# Computed affinity maturation of a minibinder against TsaE

The target is the tRNA threonylcarbamoyladenosine biosynthesis protein TsaE from Bacillaceae.

Target sequence: MNKHQIKTETVEETTAMGEKLAALLQAGDVITLEGDLGAGKTTFTKGLAKGLGVERTVSSPTFTIIKEYMGRSLPFYHIDAYRLENSEEDIGLEEYIHGSGVTVIEWAQFIEEFLPIERLNIKINYIGEHQRELVFTSTSEHFELVINELLS

Starting binder sequence: RAREFLREHFELDDAFVDEDGNEYDVFLLKSGVWIVFIEDEDGDITIQLVPKDSEEMRRILELAQ

Every structure and every binding effect described here was computed, not measured.

## The fourth strand and its neighbors

Should the binder carry D42L/I47E/V50H, its affinity for the target is predicted to fall sharply. The starting binder is the reference here. Its Asp42, in a loop, forms a salt bridge with the target's Arg56. Its Ile47, on the fourth strand, pairs through its backbone with the target's Ile65 and Ile66 and rests its side chain on Ile66. Val50, farther along that strand, sits against the target's Phe63. With all three replacements, the model cannot settle on a way of docking, so no new contacts can be read. Glu47 probably hurts by bringing a charge to a greasy spot, though the three changes are not separated. The reference stays as it was.

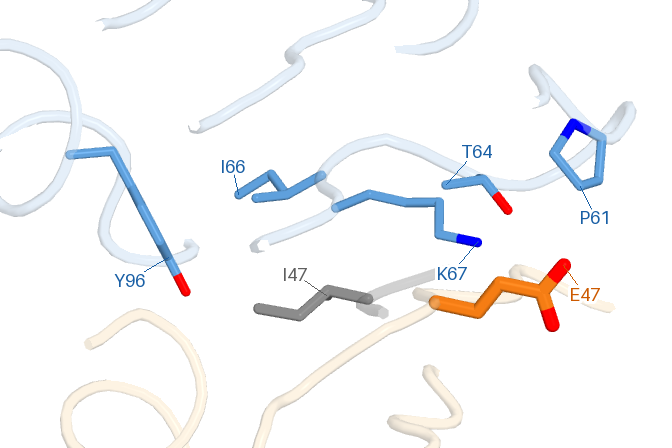
I47E in orange, laid onto the earlier pose with the old Ile47 in gray, beside the target's Thr64, Ile66 and Lys67 in blue. The close-ups each come from a single predicted structure, whose polar contacts are dashed; the discussion ignores those that don't recur across predictions.

If I had to sum up R1K/I35W/L49W in a word, it'd be worse, and the prediction makes it much worse. In the reference, Arg1 in the opening loop only grazes the target's Glu95, and Ile35 on the third strand only grazes Ile91. Leu49 does more: on the fourth strand, it pairs by backbone with the target's Phe63 and lays its side chain on Ile65. The new design has no trustworthy pose to compare. R1K keeps the positive charge, so the two bulky Trp side chains are the likelier problem, but nothing here tells them apart. The reference is unchanged.

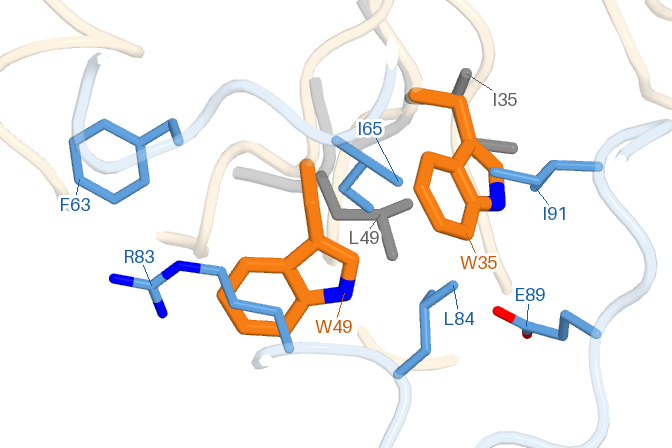
L49W and I35W, shown with the target's Phe63, Ile65, Glu89 and Ile91.

According to the prediction, F5S/D42L/I47N makes the binder far worse at holding the target. Phe5, on the first helix, lies across the target's Asp90, Ile91 and Gly92 in the reference. Asp42 bridges to Arg56, and Ile47 covers Ile66. Once again the binding mode is lost, and the replacement contacts with it. Ser5 and Asn47 are both smaller in greasy surface than what they replace, which may leave the target's hydrophobic residues poorly covered. The design changes both ends of the interface at once, so the blame cannot be divided, and the reference carries on.

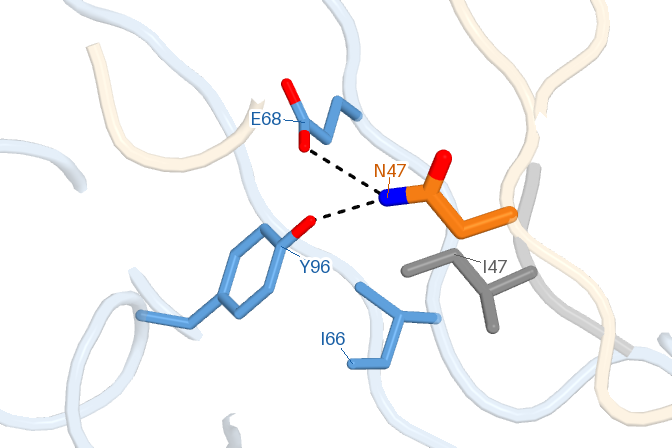
I47N beside the target's Ile66, Glu68 and Tyr96.

Should the binder carry F10M/T46V/L49F, its affinity for the target is expected to fall, though this time the pose survives. Phe10, in the loop after the first helix, touches the target's Glu89; Met10 touches Ile91 instead. Thr46 and its replacement Val46 both rest on the target's Thr64 and Lys67. Phe49 keeps the backbone pairing with Phe63 and the contact with Ile65, and reaches Arg83 and Leu84 too. Meanwhile the binder's Gln48 loses its hydrogen bond and packing with Thr64, and Val50 comes away from Phe63. The larger Phe49 may be disturbing its neighbors, although the other two replacements could contribute. The reference is kept.

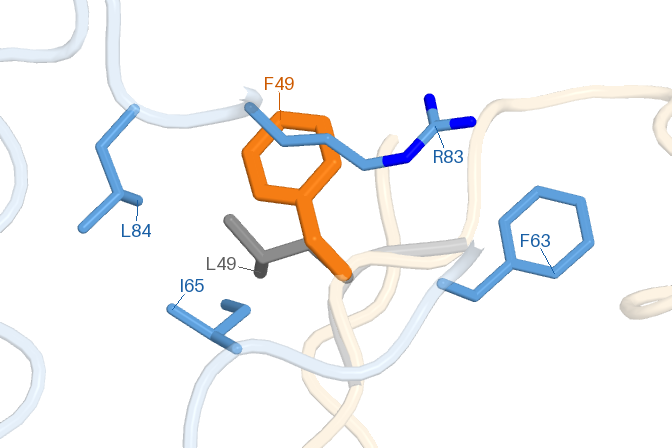
L49F with the target's Phe63, Ile65, Arg83 and Leu84.

If I had to sum up I35L/Q48S/E56R in a word, it'd be worse, as the model predicts it. Leu35 settles on the target's Ile91, which Ile35 only grazed, and the binder's Leu6 joins it there. At position 48, on the fourth strand, Gln packs on the target's Phe63 and Thr64 and hydrogen-bonds to Thr64; Ser48 keeps the bond and the Phe63 contact but no longer packs on Thr64. Glu56, on the second helix, rests on Phe63, whereas Arg56 of the binder trades that for a hydrogen bond to the backbone of the target's Thr62. The shorter Ser48 covers less, which may outweigh the gains, but the changes were made together. The reference does not move.

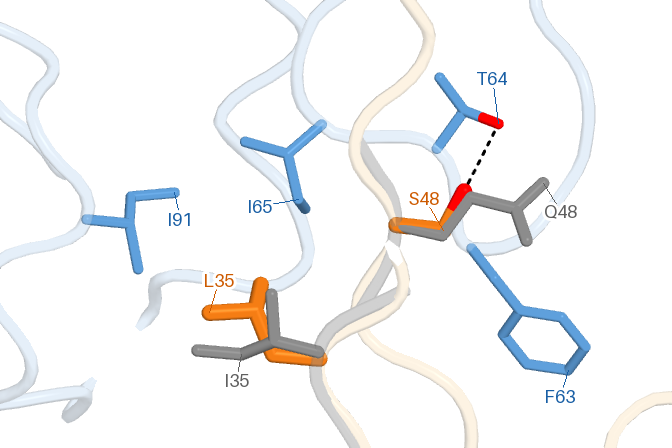
Q48S and I35L, near the target's Phe63, Thr64, Ile65 and Ile91.

According to the prediction, I47F makes the binder far worse at holding the target. This design has one replacement, so the effect belongs to it alone. Ile47 pairs by backbone with the target's Ile65 and Ile66 and packs on Ile66; with Phe47, the model finds no dependable pose. Phe is hydrophobic too, so greasiness alone is not enough here, and the ring's bulk is the probable obstacle. The reference still has Ile47.

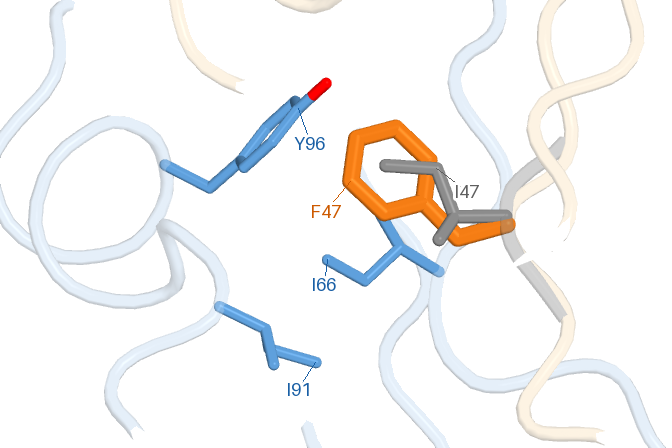
I47F against the target's Ile66, Ile91 and Tyr96.

## The second strand and the acidic loop

Should the binder carry L29K/L49F/E56Q, its affinity for the target is predicted to fall by a large margin. In the reference, Leu29 on the second strand lies against the target's Glu89, Leu49 packs on Ile65, and Glu56 rests on Phe63. The docked arrangement is no longer reliable in the new design. Phe49 has already appeared in a design that kept its pose, so it does not by itself account for this result. Nor is Lys29 an obvious culprit, since its charge is opposite to that of Glu89. The contacts leave the cause open, and the reference holds.

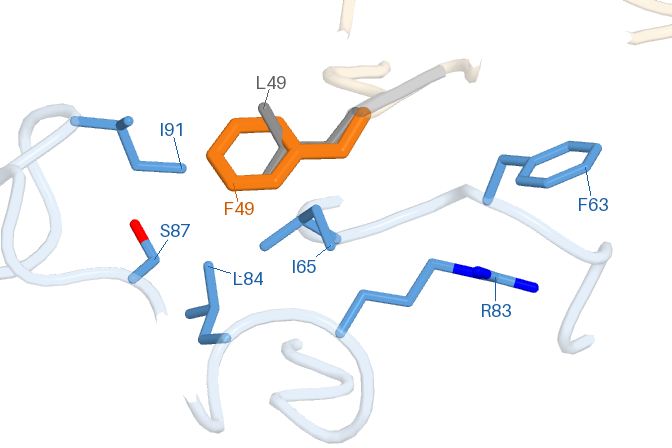
L49F, drawn with the target's Phe63, Ile65, Leu84, Ser87 and Ile91.

If I had to sum up A2Y/L29R/I47M in a word, it'd be worse, going by the prediction. Ala2, at the start of the first helix, only skims the target's Glu68 and Tyr96, while Tyr2 packs on Glu95 and Tyr96. Arg29 stays against Glu89, adds a salt bridge to it and hydrogen-bonds to the target's Ser87. Met47 keeps the backbone pairing and spreads over Ile65, Ile66 and Ile91. Against these gains, the binder's Phe5 leaves Asp90 and its Phe10 leaves Glu89. Perhaps the larger side chains displace those two aromatics, but the design does not show which one would be responsible. The reference remains.

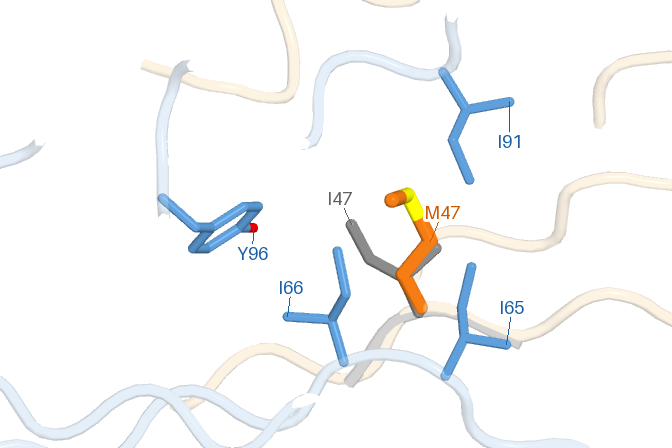
I47M among the target's Ile65, Ile66, Ile91 and Tyr96.

According to the prediction, D44K/I47M/L49K makes the binder far worse at holding the target. Asp44, on the fourth strand, packs on the target's Arg56 and forms a salt bridge with it. Ile47 covers Ile66, and Leu49 covers Ile65. None of the new contacts can be trusted, because the pose itself is uncertain. Lys44 would set a positive charge against the positive Arg56, a likely source of repulsion, though Met47 and Lys49 came with it. The reference is untouched.

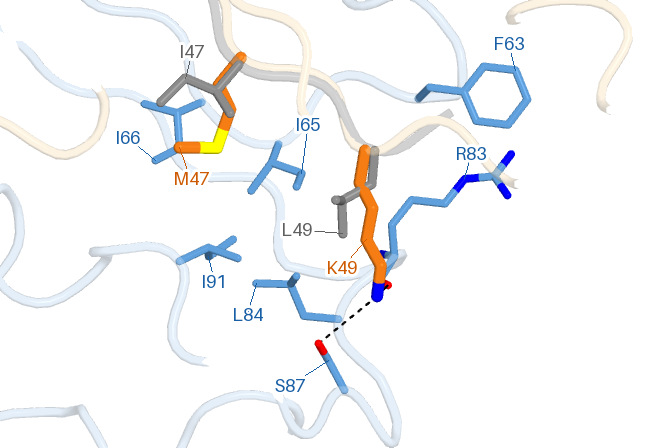
I47M and L49K, with the target's Phe63, Ile65, Ile66, Arg83 and Ile91.

## The start of the first helix

Should the binder carry A2H/L29R/E56T, its affinity for the target is expected to fall. His2 looks busy: it hydrogen-bonds to the target's Glu95 and to the backbone of Ile91, and packs on Gly92 and Tyr96, where Ala2 made only light contact. Arg29 again adds a salt bridge to Glu89. Thr56 still touches Phe63, as Glu56 did, and the binder's Ile47 gains contact with Ile65. On contacts alone this would seem an improvement, and they do not explain the predicted loss. The reference keeps Ala2, Leu29 and Glu56.

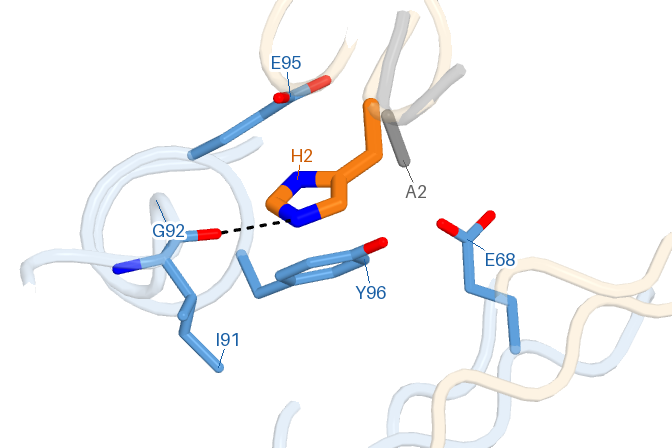
A2H near the target's Glu68, Ile91, Gly92, Glu95 and Tyr96.

If I had to sum up A2I in a word, it'd be neutral, with predicted binding about the same. Ile2 packs on the target's Gly92 and Tyr96, which Ala2 did not. Elsewhere, the binder's Ile47 reaches Ile65 and its Leu49 reaches Arg83, but Gln48 loses its hydrogen bond to Thr64 and Val50 drops its contact with Phe63. The extra greasy surface at position 2 may simply be offset by those losses. A tie does not displace the reference, so Ala2 stays for now.

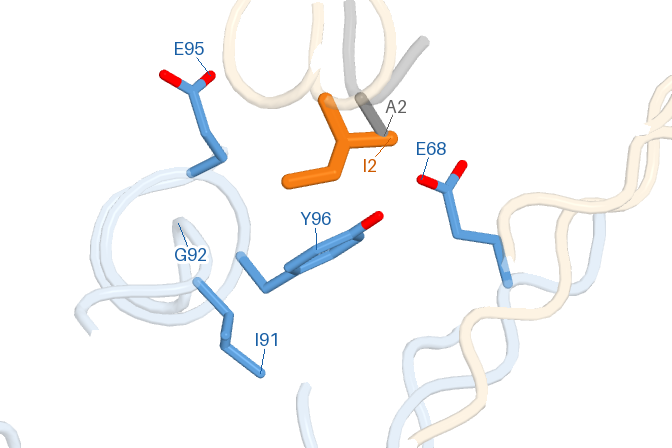
A2I beside the target's Gly92, Glu95 and Tyr96.

According to the prediction, R1K/L49K/P51W makes the binder far worse at holding the target, even though its pose is clear. Lys1 packs on the target's Glu95. Lys49 keeps the backbone pairing with Phe63 and the contact with Ile65, packs on Arg83, hydrogen-bonds to that residue's backbone and bridges to Glu89. The binder's Lys30 also bridges to Glu89, while Leu6 and Ile35 both pack on Ile91. On the other side, Pro51, in the loop after the fourth strand, rests on Phe63 in the reference, and Trp51 moves to Arg83. Phe10 leaves Glu89, Gln48 loses its bond to Thr64, and Val50 leaves Phe63. Less cover over the hydrophobic Phe63 may matter, but the contacts do not settle the size of the drop. The reference stands.

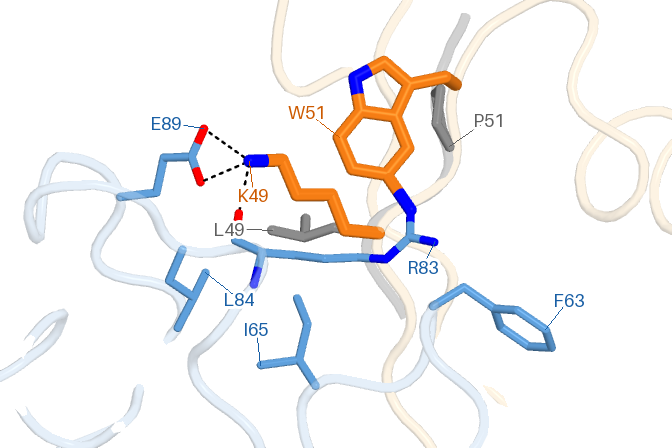
L49K and P51W with the target's Phe63, Ile65, Arg83 and Glu89.

## The middle of the sheet and the arginine contact

Should the binder carry L29H/I47F/Q48Y, its affinity for the target is predicted to fall steeply. In the reference, Leu29 touches the target's Glu89, Ile47 covers Ile66, and Gln48 packs on Phe63 and Thr64 while hydrogen-bonding to Thr64. The new design gives no firm pose. Phe47 does the same on its own, so it could be enough to explain the result; what His29 and Tyr48 add remains hidden. The reference is as before.

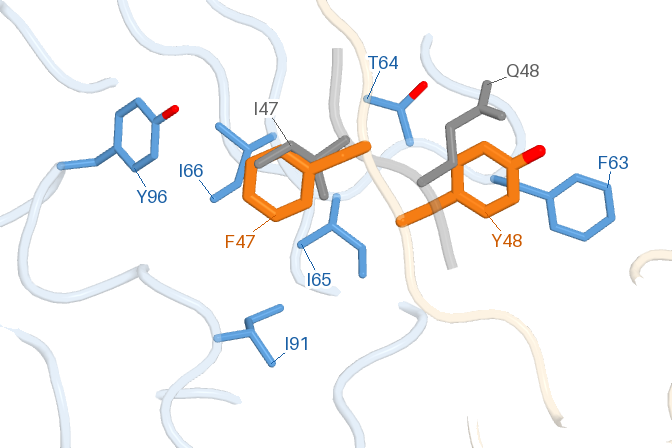
I47F and Q48Y near the target's Phe63, Thr64, Ile66 and Ile91.

If I had to sum up D40E in a word, it'd be neutral: the model predicts hardly any difference. Asp40, on the third strand, forms a salt bridge with the target's Arg56. Glu40 keeps it and adds another to Lys67. The binder's Arg1 gains a hydrogen bond from its backbone to Glu95, its Leu6 packs on Ile91, and its Asp42 packs on Arg56. Both acids carry the same negative charge, which fits the even result, though the extra contacts earn nothing visible. The reference keeps Asp40.

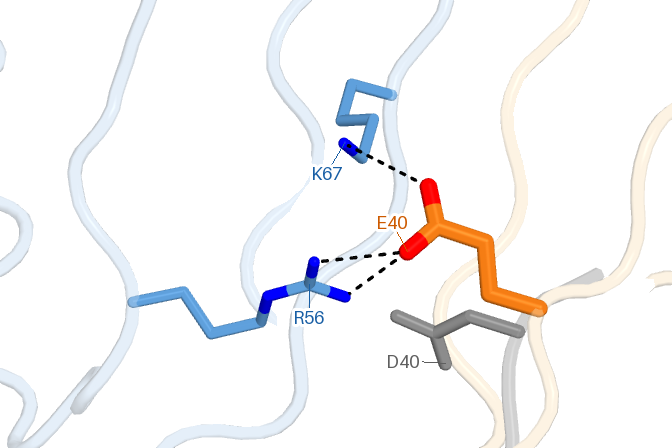
D40E facing the target's Arg56 and Lys67.

According to the prediction, A2I/H9R/E62A makes the binder better at holding the target. Ile2 again packs on the target's Gly92 and Tyr96. His9, on the first helix, has no steady contact in the old reference; Arg9 packs on Asp90 and hydrogen-bonds to its backbone. Position 62, on the second helix, does not touch the target before or after. The binder's Ile47 also gains Ile65. A2I alone was neutral, so the gain seems to need something more, and a positive Arg9 beside a negative Asp90 is a plausible source. E62A cannot be ruled out. All three replacements enter the new reference.

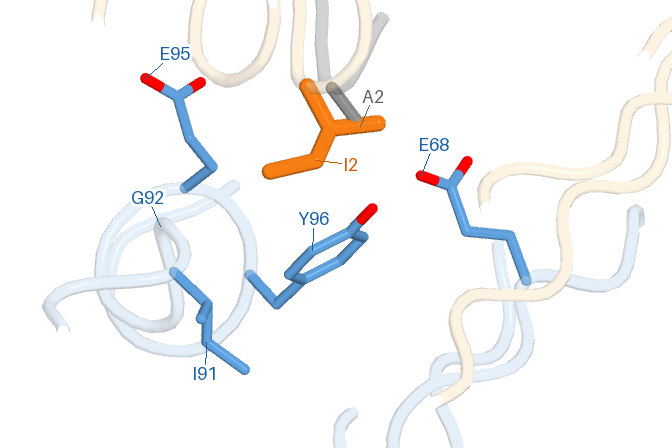
A2I with the target's Ile91, Gly92, Glu95 and Tyr96.

Should the binder carry L6Q/T46I/L49F, its affinity for the target is expected to fall below that of the new reference. Leu6, on the first helix, only brushes the target's Ile91; Gln6 hydrogen-bonds to that residue's backbone. Ile46 packs on Thr64 and Lys67, where Thr46 now holds only Thr64. Phe49 behaves as it did before, keeping Phe63 and Ile65 and adding Arg83 and Leu84. Gln48 again loses both its contacts with Thr64, and Val50 again leaves Phe63. These losses also accompanied the earlier Phe49 design that kept its pose, so crowding by the larger ring is a fair suspicion, not a proof. The reference is retained.

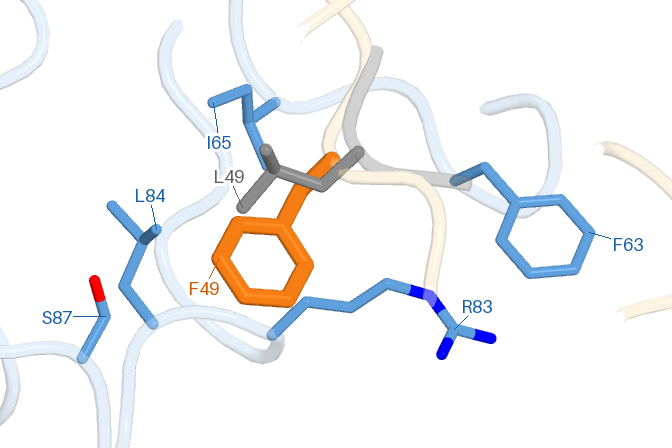
L49F beside the target's Phe63, Ile65, Arg83 and Leu84.

## From the arginine contact to the aromatic loop

If I had to sum up D44V in a word, it'd be better, according to the model. Asp44 forms a salt bridge with the target's Arg56. Val44 gives that up and packs on Arg56 and Tyr69 instead, while the binder's Ile47 loses its touch on Ile65. As the only replacement, D44V owns the predicted gain. The likely reason is that a hydrophobic side chain suits the aromatic Tyr69, while the binder's Asp40 and Asp42 still answer the charge on Arg56. Val44 joins the reference.

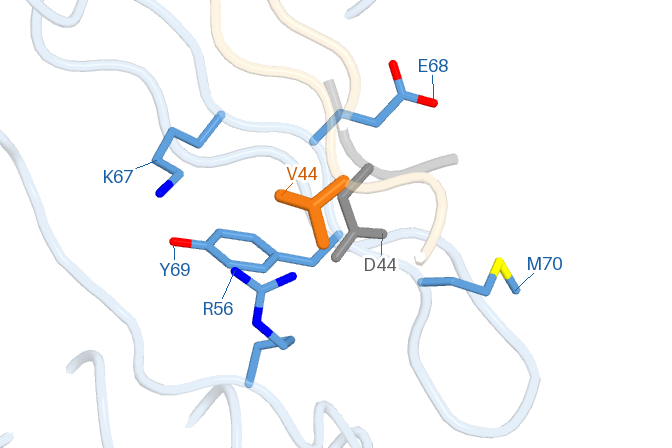
D44V near the target's Arg56, Lys67, Glu68 and Tyr69.

According to the prediction, F10Y/D42E/Q48M makes the binder better at holding the target. Tyr10 exchanges packing on the target's Glu89 for a hydrogen bond to the backbone of Asp90. Glu42 keeps the salt bridge with Arg56. Met48 still packs on Phe63 and Thr64 but gives up the hydrogen bond to Thr64. Around them, the binder's Arg9 swaps its bond to the backbone of Asp90 for a salt bridge with that residue, Ser31 hydrogen-bonds to Glu89, and Leu49 reaches Ile91, while Phe5 lets go of Ile91. Tyr10 can stay aromatic and still make a polar contact, which may help, but the three replacements share the credit. All of them are carried forward.

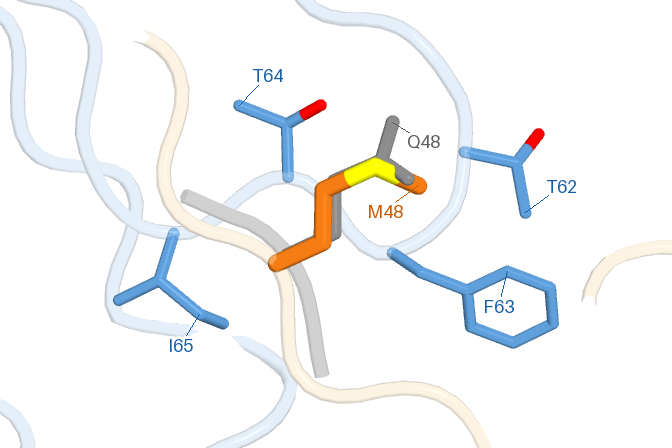
Q48M with the target's Phe63, Thr64 and Ile65.

Should the binder carry F5N, its affinity for the target is predicted to fall. Phe5 in the current reference packs on the target's Asp90, Gly92 and Glu95. Asn5 keeps only a hydrogen bond to Glu95, and the binder's Ile2 loses Gly92. Nothing else was changed, so the loss comes from this replacement, most likely because a small polar side chain cannot match the broad cover of an aromatic ring. The reference keeps Phe5.

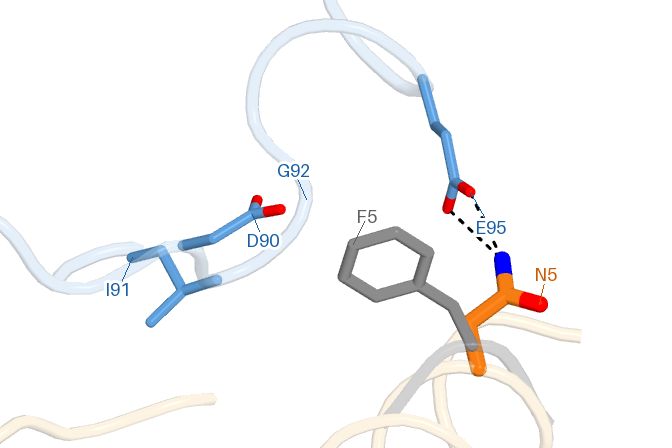
F5N beside the target's Asp90, Ile91, Gly92 and Glu95.

The best design overall is therefore the reference holding A2I, H9R, F10Y, D42E, D44V, Q48M and E62A. Its binding is predicted to be far better than that of the starting binder.

Final binder sequence: RIREFLRERYELDDAFVDEDGNEYDVFLLKSGVWIVFIEDEEGVITIMLVPKDSEEMRRILALAQ

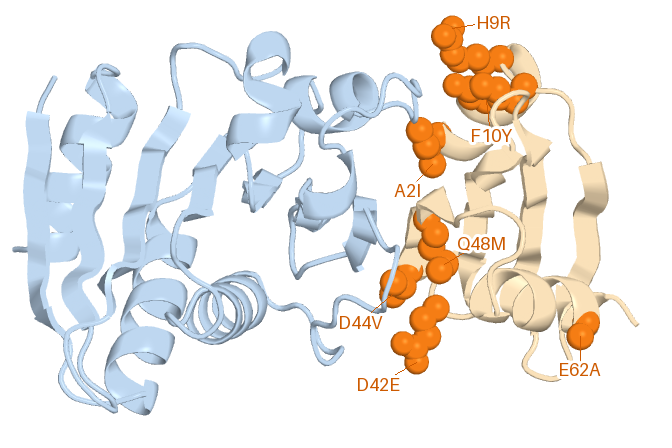
The whole final complex, target in pale blue and binder in pale orange, with side chains that differ from the start as orange spheres.

## What this target wants from a binder

The predictions favor a binder whose fourth strand pairs with the target's strand from Ile65 to Glu68 and keeps compact hydrophobic side chains where it meets the isoleucines. Position 47 is the strictest: Ile serves, Phe alone ruins the predicted pose, and Glu, Asn and Met appear only in designs that lose. Position 49 looks similar. Leu is the safe choice there, since Phe, Trp and Lys all sit in losing designs, though none was tried alone.

Near the target's Arg56, the predictions favor acids at positions 40 and 42, where Asp and Glu both keep the salt bridge. Position 44 prefers Val to Asp, with Tyr69 close by, and Lys is best avoided there. At position 48, Met belongs to a winning group and Ser and Tyr to losing ones, which hints at a flexible side chain able to cover Phe63 and Thr64.

Against the target's loop from Glu89 to Gly92, position 5 wants a large aromatic. Tyr at position 10 and Arg at position 9, facing Asp90, look promising, but each arrived with company. Ile at position 2 is harmless by itself. Leu29 is worth keeping, because Arg, Lys and His there occur only in losing designs, even when Arg gains a salt bridge.

The wider lesson is that more contacts do not guarantee a better prediction. Several losing designs gained salt bridges or hydrogen bonds, so a new contact is best weighed against what its neighbors give up.